The target is the UPF0235 protein A2X94_16860, from unclassified Bdellovibrionales.

Target sequence: MSADATSAWISEVSGGVIVRILVQPKASRTEVMGPHGEPARLKIRVAAPPVDGAANEELLRFLKKQLKLPISQLVIVRGDSSKMKDVLCSGASLNQVLQALSSGR

Starting nanobody, numbered sequentially along its chain: QVQLVESGGGLVQPGGSLRLSCAASGSTVGLYAPGWYRQAPGEQRESVASMDFYDTIKYADSVKGRFTISRDNAKNTVALQMNSLKPEDTAVYYCHAKVPALFYPKDYWGQGTQVTVSS

A model of the two together, with the target as the first chain:
Amino acid sequence: MSADATSAWISEVSGGVIVRILVQPKASRTEVMGPHGEPARLKIRVAAPPVDGAANEELLRFLKKQLKLPISQLVIVRGDSSKMKDVLCSGASLNQVLQALSSGR
Amino acid sequence: QVQLVESGGGLVQPGGSLRLSCAASGSTVGLYAPGWYRQAPGEQRESVASMDFYDTIKYADSVKGRFTISRDNAKNTVALQMNSLKPEDTAVYYCHAKVPALFYPKDYWGQGTQVTVSS
């Protein structure tokens, strides 16, 4: 399914939603910057050094807060050592994730 | 603790059918990227049918058109419908799935169920 920007950085899957993210580490604060690149990924600045463990943890902590989901429902399923990460939000709906992450800031 | 348990194996004549089921317990978040694998005596374990996290299904060439993987998220089960069985399908069949854990998914394997196709 290729179509609009929503299809490019977010996918509804059985039991949840996968968000395709581009991480920008070393930020002063963690925040959503919006769709970026082609194919689009949701760019998120991350307030952590570019060490995979630190950046991954901060990203998931941020998503937990934004989506109001338990940390156990947020897992990196692809790109654990890459700036391009796919995160599963299990039990979340497409609209829930779009509403939480499309506003940015 | 998550445990995967296969069922539905047995002895069947060539051309017959079997339905394998894999049930999960101990998890409230469900199974992801499930798959069925098999191992015949003296052989390496091989993928038979699997889904990725995006629900894209892949089958081994030797089973395409004969086997169908499916899942029921409400019951935390995954199934393998095996039709037109051949003696070459004789193996121990294993369920595999990924379950969300802290930061990354963990891999879980069942204990296996024997499928024997013999006249």

Every structure and binding change here is a computed prediction, not a laboratory measurement.

Does binding rise after the binder substitutions D55N, L102Q and Y104L? No, it is predicted to fall sharply. Beforehand, Asp55 in CDR2 hydrogen-bonds to target Ser14. In CDR3, Leu102 rests against target Ile71, while Tyr104 hydrogen-bonds to target Asn56 and lies against Ile76 and Asp80. The variant has no reliable placement, and the blame cannot be divided.

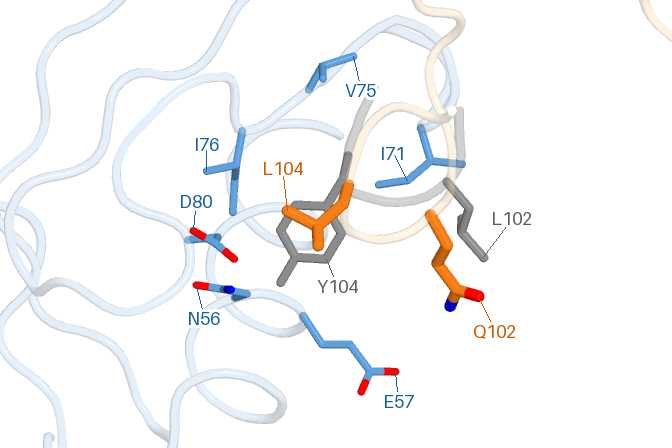
Y104L and L102Q near target Asn56, Ile71, Ile76 and Asp80, with old side chains gray, new ones orange and target residues blue. Only one of the repeated predictions is pictured each time, with dashes for its possible hydrogen bonds; the text follows the consensus of the predictions, so the two can differ.

Should I worry that D55V, Y104G and P105F might wreck binding? Yes, predicted binding is far worse. Valine lacks Asp55's polar group, glycine removes Tyr104's ring, and phenylalanine adds bulk where Pro105 only grazes target Val75 and Ile76. Any of these could explain why no dependable complex emerges.

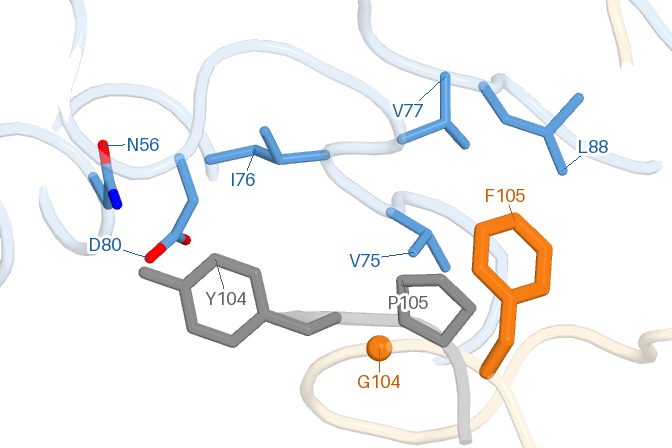
Y104G and P105F near target Asn56, Val75, Ile76 and Asp80.

Is G30R an upgrade over the running best? Yes, it is a predicted upgrade and is carried forward. Gly30 in CDR1 has no lasting contact, whereas Arg30 reaches Gly15 in a target loop. That added surface may outweigh the losses elsewhere: Tyr32 leaves target Ser90, Leu102 leaves target Ile71, and Asp55 loses its bond to the target's Ser14 side chain.

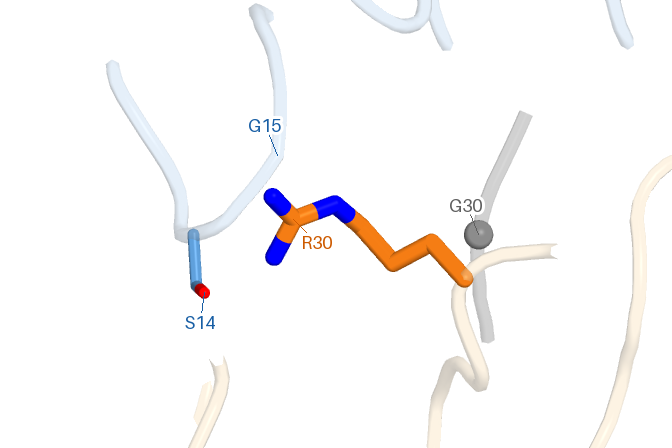
G30R beside target Ser14 and Gly15.

Could you tell me whether T28D makes this a weaker binder? Not weaker, just about equivalent in the prediction, so Thr28 stays. Neither residue at this CDR1 position holds the target. Nearby, Arg30 gains backbone hydrogen bonds to target Ser14 and Gly15 while Tyr32 loses contacts, apparently an even trade.

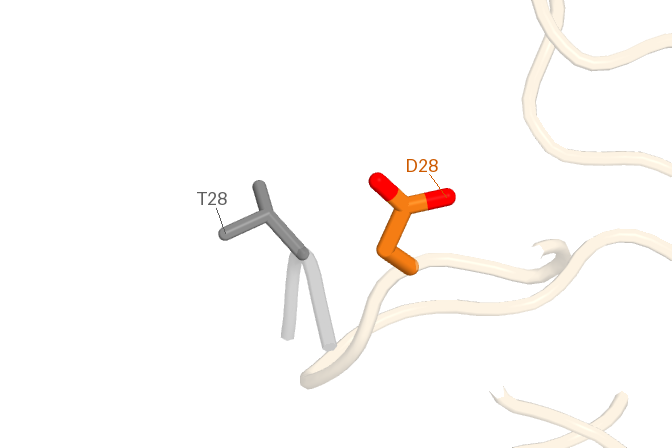
T28D, with the old binder laid onto the new pose and no target residue near enough to draw.

Does binding rise after Y54H? No, the prediction drops steeply. Tyr54 in CDR2 lies against the target's strand residues Ser11 and Ile18 and hydrogen-bonds to Asp86. Histidine keeps Ile18 and bonds to target Arg20, but loses Ser11 and Asp86. Its shorter side chain probably cannot span the patch as tyrosine does.

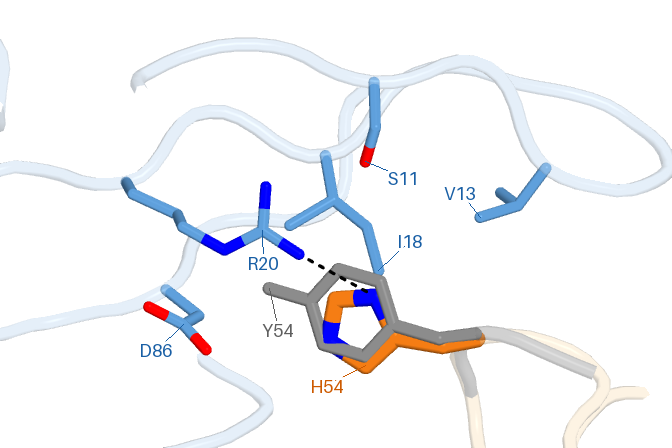
Y54H among target Ser11, Ile18, Arg20 and Asp86.

Should I fear for binding with R30K, Y32K and Y54G? Yes, it is expected to suffer badly, and the binder finds no trustworthy pose. Arg30 and Tyr32 had both touched target Gly15, with Tyr32 also against target Leu88. Deleting Tyr54's ring is a plausible cause, given the histidine result, but the lysines may contribute.

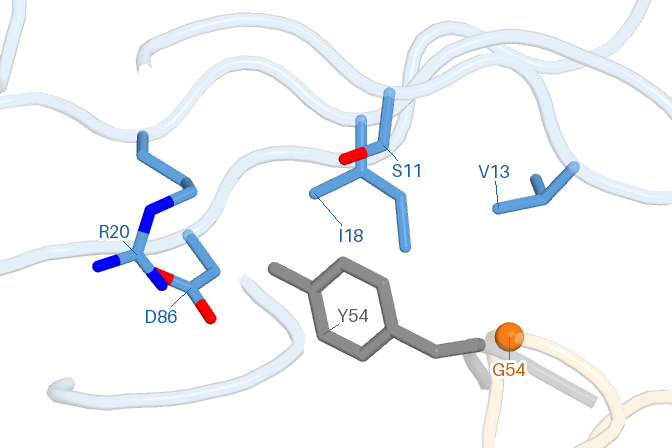
Y54G, laid onto the earlier design's pose, near target Ser11, Ile18 and Asp86.

Do R30T, Y32L and P100M improve on the running best? No, they are a large predicted downgrade. Thr30 gives up target Gly15 and only skims Ser90. Leu32 keeps target Leu88 but has no hydroxyl to bond with the Gly15 backbone. Met100 in CDR3 meets target Val75, as proline did. Losing hold of Gly15 may matter, though no substitution is tested alone.

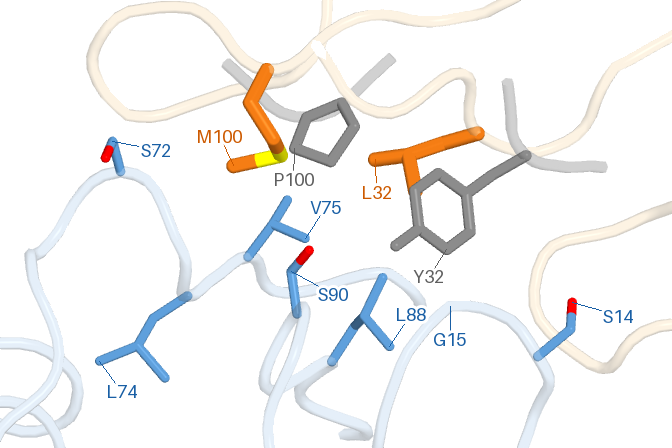
Y32L and P100M near target Gly15, Val75 and Leu88.

I wonder, does A101S weaken the binder? No, predicted binding is much the same, and Ala101 stays. Both small side chains merely brush target Val75, so the added hydroxyl seems to have little to do. Leu102 regains target Ile71 without evident benefit.

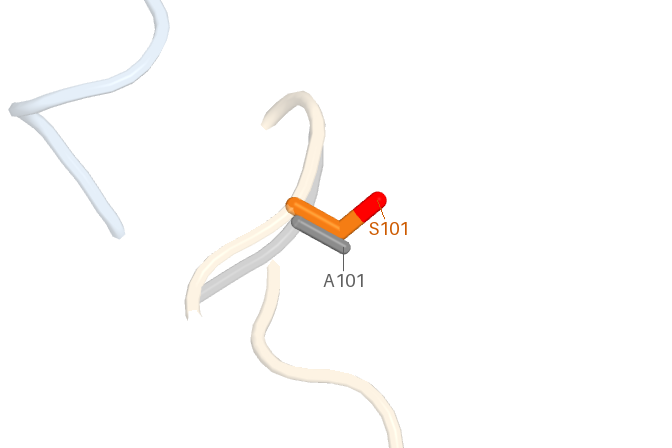
A101S, with no target residue close enough to draw.

Does binding go up with D55S? No, it is predicted to fall. Asp55 hydrogen-bonds to the backbone of target Ser14, while serine makes only glancing contact there. The longer carboxylate is probably better placed to accept a bond from this loop.

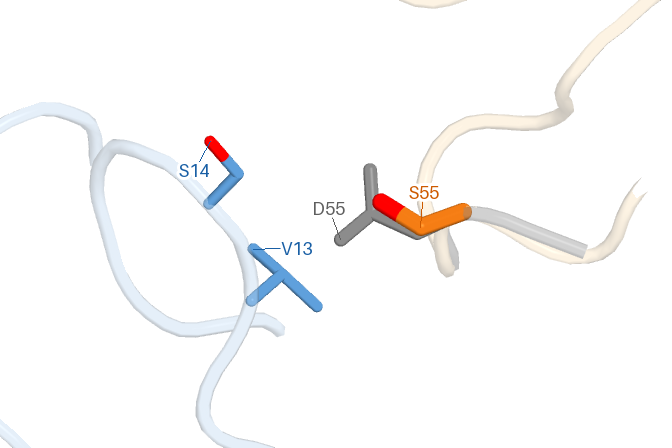
D55S beside target Val13 and Ser14.

Is there reason to worry about F53G, Y54S and P100T? Yes, modelled binding is much worse, with no convincing pose. Phe53 in CDR2 had covered target Val77 and Leu88, Tyr54 target Ser11 and Ile18, and Pro100 target Val75. Stripping two neighbouring rings likely leaves hydrophobic strand surface bare, although threonine's share is unknown.

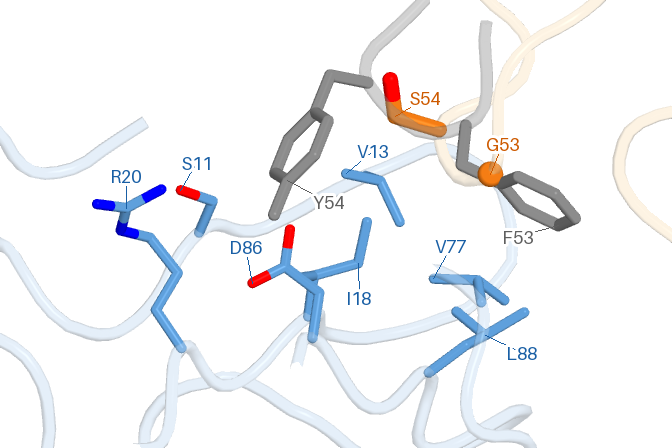
Y54S and F53G near target Ile18, Val77, Asp86 and Leu88.

Is F53Y an upgrade on the running best? No, it is a steep predicted downgrade. Tyrosine touches target Val77 and Leu88 just as phenylalanine does, so the contacts do not explain the drop. One possibility is that a hydroxyl is costly to bury among these greasy side chains.

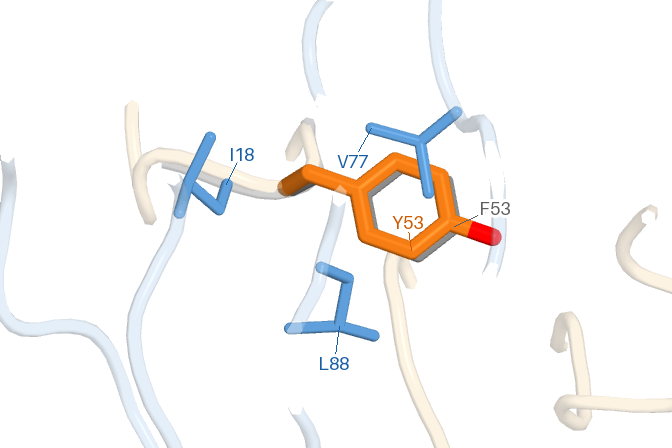
F53Y near target Ile18, Val77 and Leu88.

Might L31R, V99I and F103Y make a weaker binder? Not weaker but stronger, the prediction says, and all three are carried forward. In CDR1, Arg31 reaches target Val13 and Leu88, where leucine had no steady partner. In CDR3, position 99 stays clear of the target. Tyr103 preserves phenylalanine's contacts with the target's helical Glu57 and Leu60 and its backbone bond to Ile76. Pro105 also settles against target Val77, while Arg30 and Tyr32 lose contacts. The credit belongs to the set.

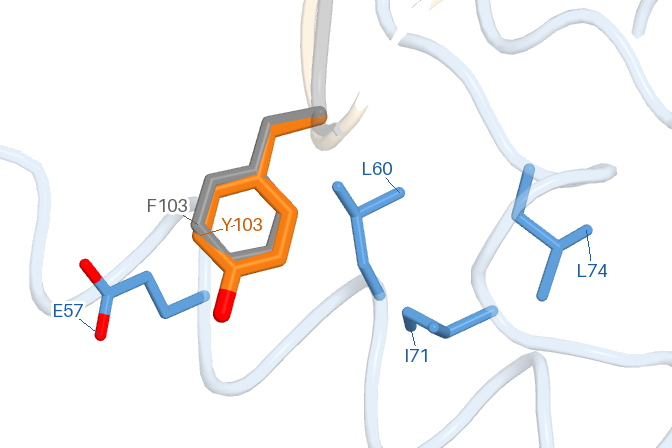
F103Y near target Glu57, Leu60, Ile71 and Leu74.

Does binding rise after L102G? No, it stays roughly flat in the prediction, so Leu102 remains. Glycine gives up target Ile71 and lightly touches Leu74 and Val75. Asp55 and framework Arg71 gain hydrogen bonds to target Ser14, while the binder's Asn73 loses its bond there and Arg31 loses its contacts. The leucine side chain appears dispensable.

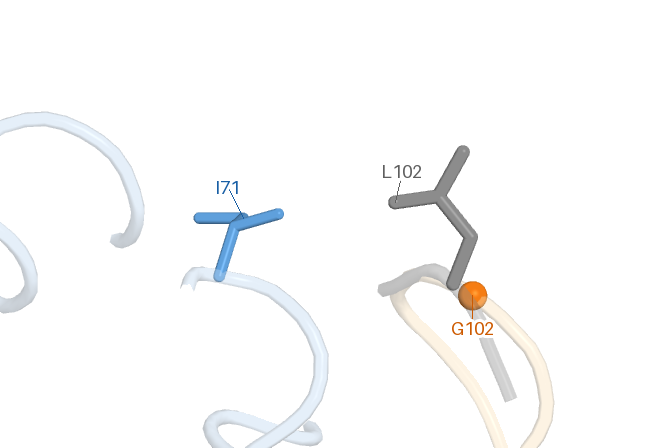
L102G beside target Ile71.

Should I be worried about F53L? Yes, binding is predicted to worsen greatly, and the variant cannot be placed with confidence. Leucine is hydrophobic too, but smaller and branched. With the tyrosine result, this suggests that target Val77 and Leu88 favor a flat, wholly nonpolar ring.

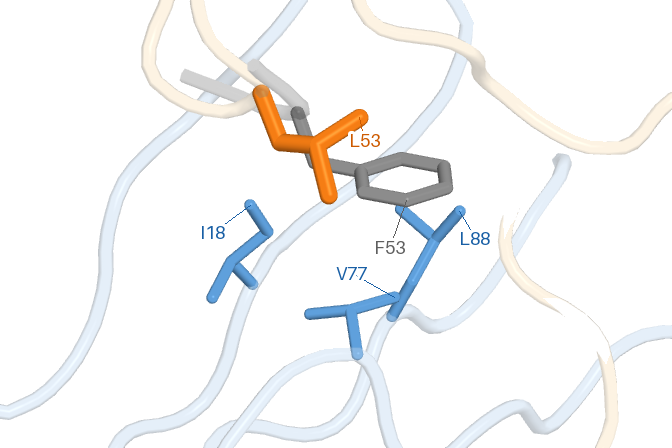
F53L near target Ile18, Val77 and Leu88.

Is Y104A a step up from the running best? No, it is a long predicted step down, leaving no credible pose. Alanine can neither hydrogen-bond to target Asn56 nor stretch across Ile76 and Asp80. This lone substitution suggests Tyr104 is an anchor, and its loss could be enough to explain the first two rounds.

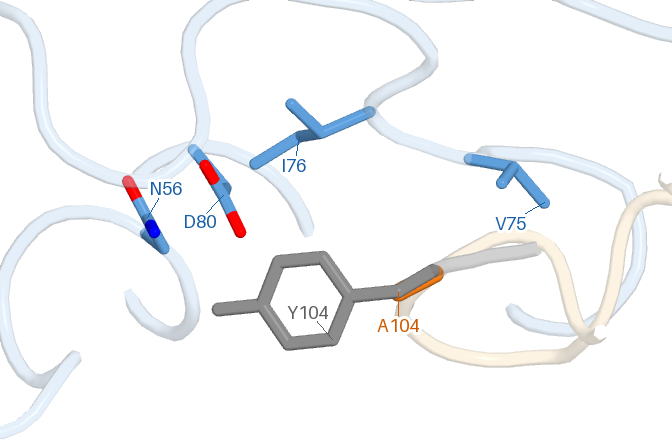
Y104A, laid onto the earlier design's pose, near target Asn56, Ile76 and Asp80.

Can you say whether P100L, Y103W and Y104I weaken the binder? Yes, it is predicted to be far weaker, with no dependable structure. Leucine replaces the rigid proline at target Val75, and tryptophan enlarges the ring at target Glu57 and Leu60. Isoleucine lacks Tyr104's ring and hydroxyl, which may suffice for the drop, so the other two cannot be judged.

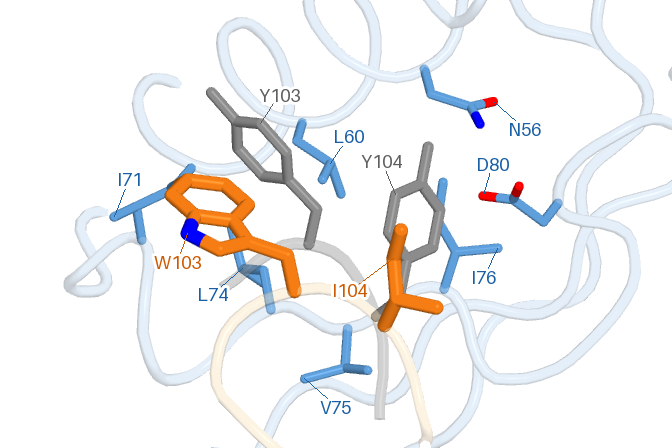
Y103W and Y104I near target Asn56, Leu60, Ile76 and Asp80.

Does binding rise with T28D, T56I and L102G together? Yes, it is predicted to rise, and all three are kept. Positions 28 and 56 (the latter in CDR2) have no steady contact before or after, and Gly102 again surrenders target Ile71. The new bonds come from CDR1: Arg30's backbone bonds to target Ser14 and Gly15, and Arg31 to the target's Ser72 backbone. Arg31 leaves target Val13 and Leu88, and Phe53 also leaves Leu88. T28D and L102G were each neutral earlier, but T56I is never tried alone, so either it or the combination may be responsible.

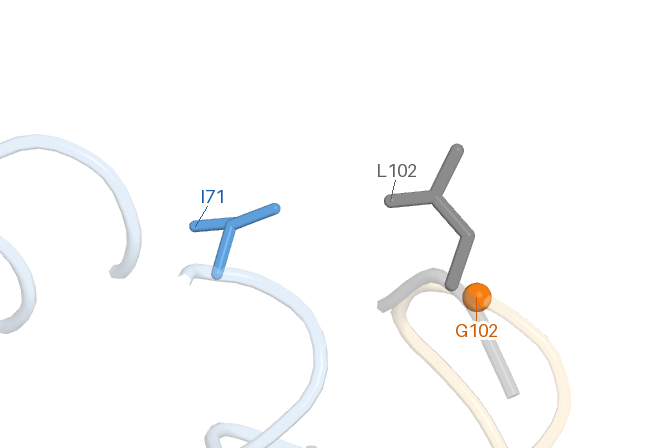
L102G next to target Ile71.

Ought I to worry about R31S, F53Y and G102Y? Yes, expected binding is far worse. Ser31 loses arginine's hydrogen bonds to target Ser72 and Ser90, and Tyr102 finds no lasting partner where glycine brushed target Leu74 and Val75. Tyr53 touches target Val77 and Leu88, while Tyr54 loses a bond to target Arg20. F53Y was damaging alone and may be so again.

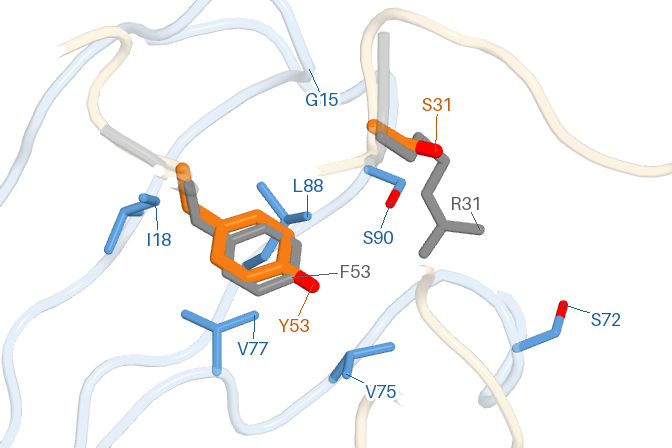
R31S and F53Y near target Ser72, Val77, Leu88 and Ser90.

The best design overall carries T28D, G30R, L31R, T56I, V99I, L102G and F103Y. It is predicted to bind far better than the start, with a confidently modelled interface.

Final sequence: QVQLVESGGGLVQPGGSLRLSCAASGSDVRRYAPGWYRQAPGEQRESVASMDFYDIIKYADSVKGRFTISRDNAKNTVALQMNSLKPEDTAVYYCHAKIPAGYYPKDYWGQGTQVTVSS

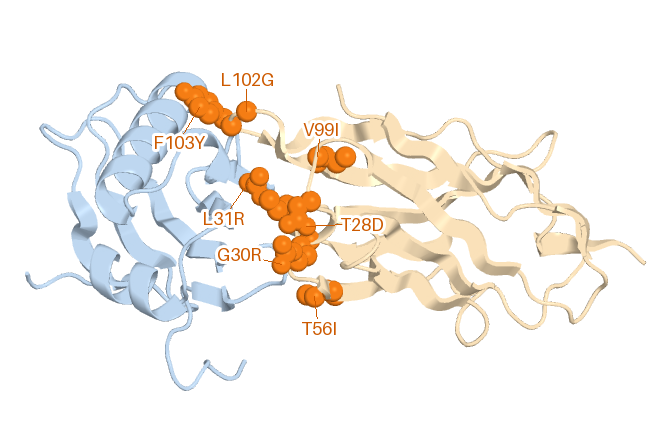
The whole final complex, with the target pale blue, the binder pale orange and side chains that differ from the start as orange spheres.

The predictions favor a binder built around three aromatic anchors. Phe53 supplies a nonpolar ring for target Val77. Tyr54 covers target Ser11 and Ile18 while hydrogen-bonding to Arg20 and Asp86. Tyr104 spans target Ile76 and Asp80 and bonds to Asn56. Beside it, phenylalanine or tyrosine at 103 meets target Glu57 and Leu60 and pairs backbones with Ile76, while Pro100 and Pro105 rest on target Val75 and Val77.

Around that core, the predictions favor polar partners for the target's loops: Asp55 and framework Arg71 at Ser14, Arg30 at Ser14 and Gly15, and Arg31 at Ser90, although Arg31's benefit is never isolated. Binder positions 28, 101 and 102 tolerate the single substitutions tried. The changes to avoid are shrinking an anchor, adding a hydroxyl to Phe53 and shortening Asp55 to serine, since even conservative-looking swaps at these sites lower predicted binding.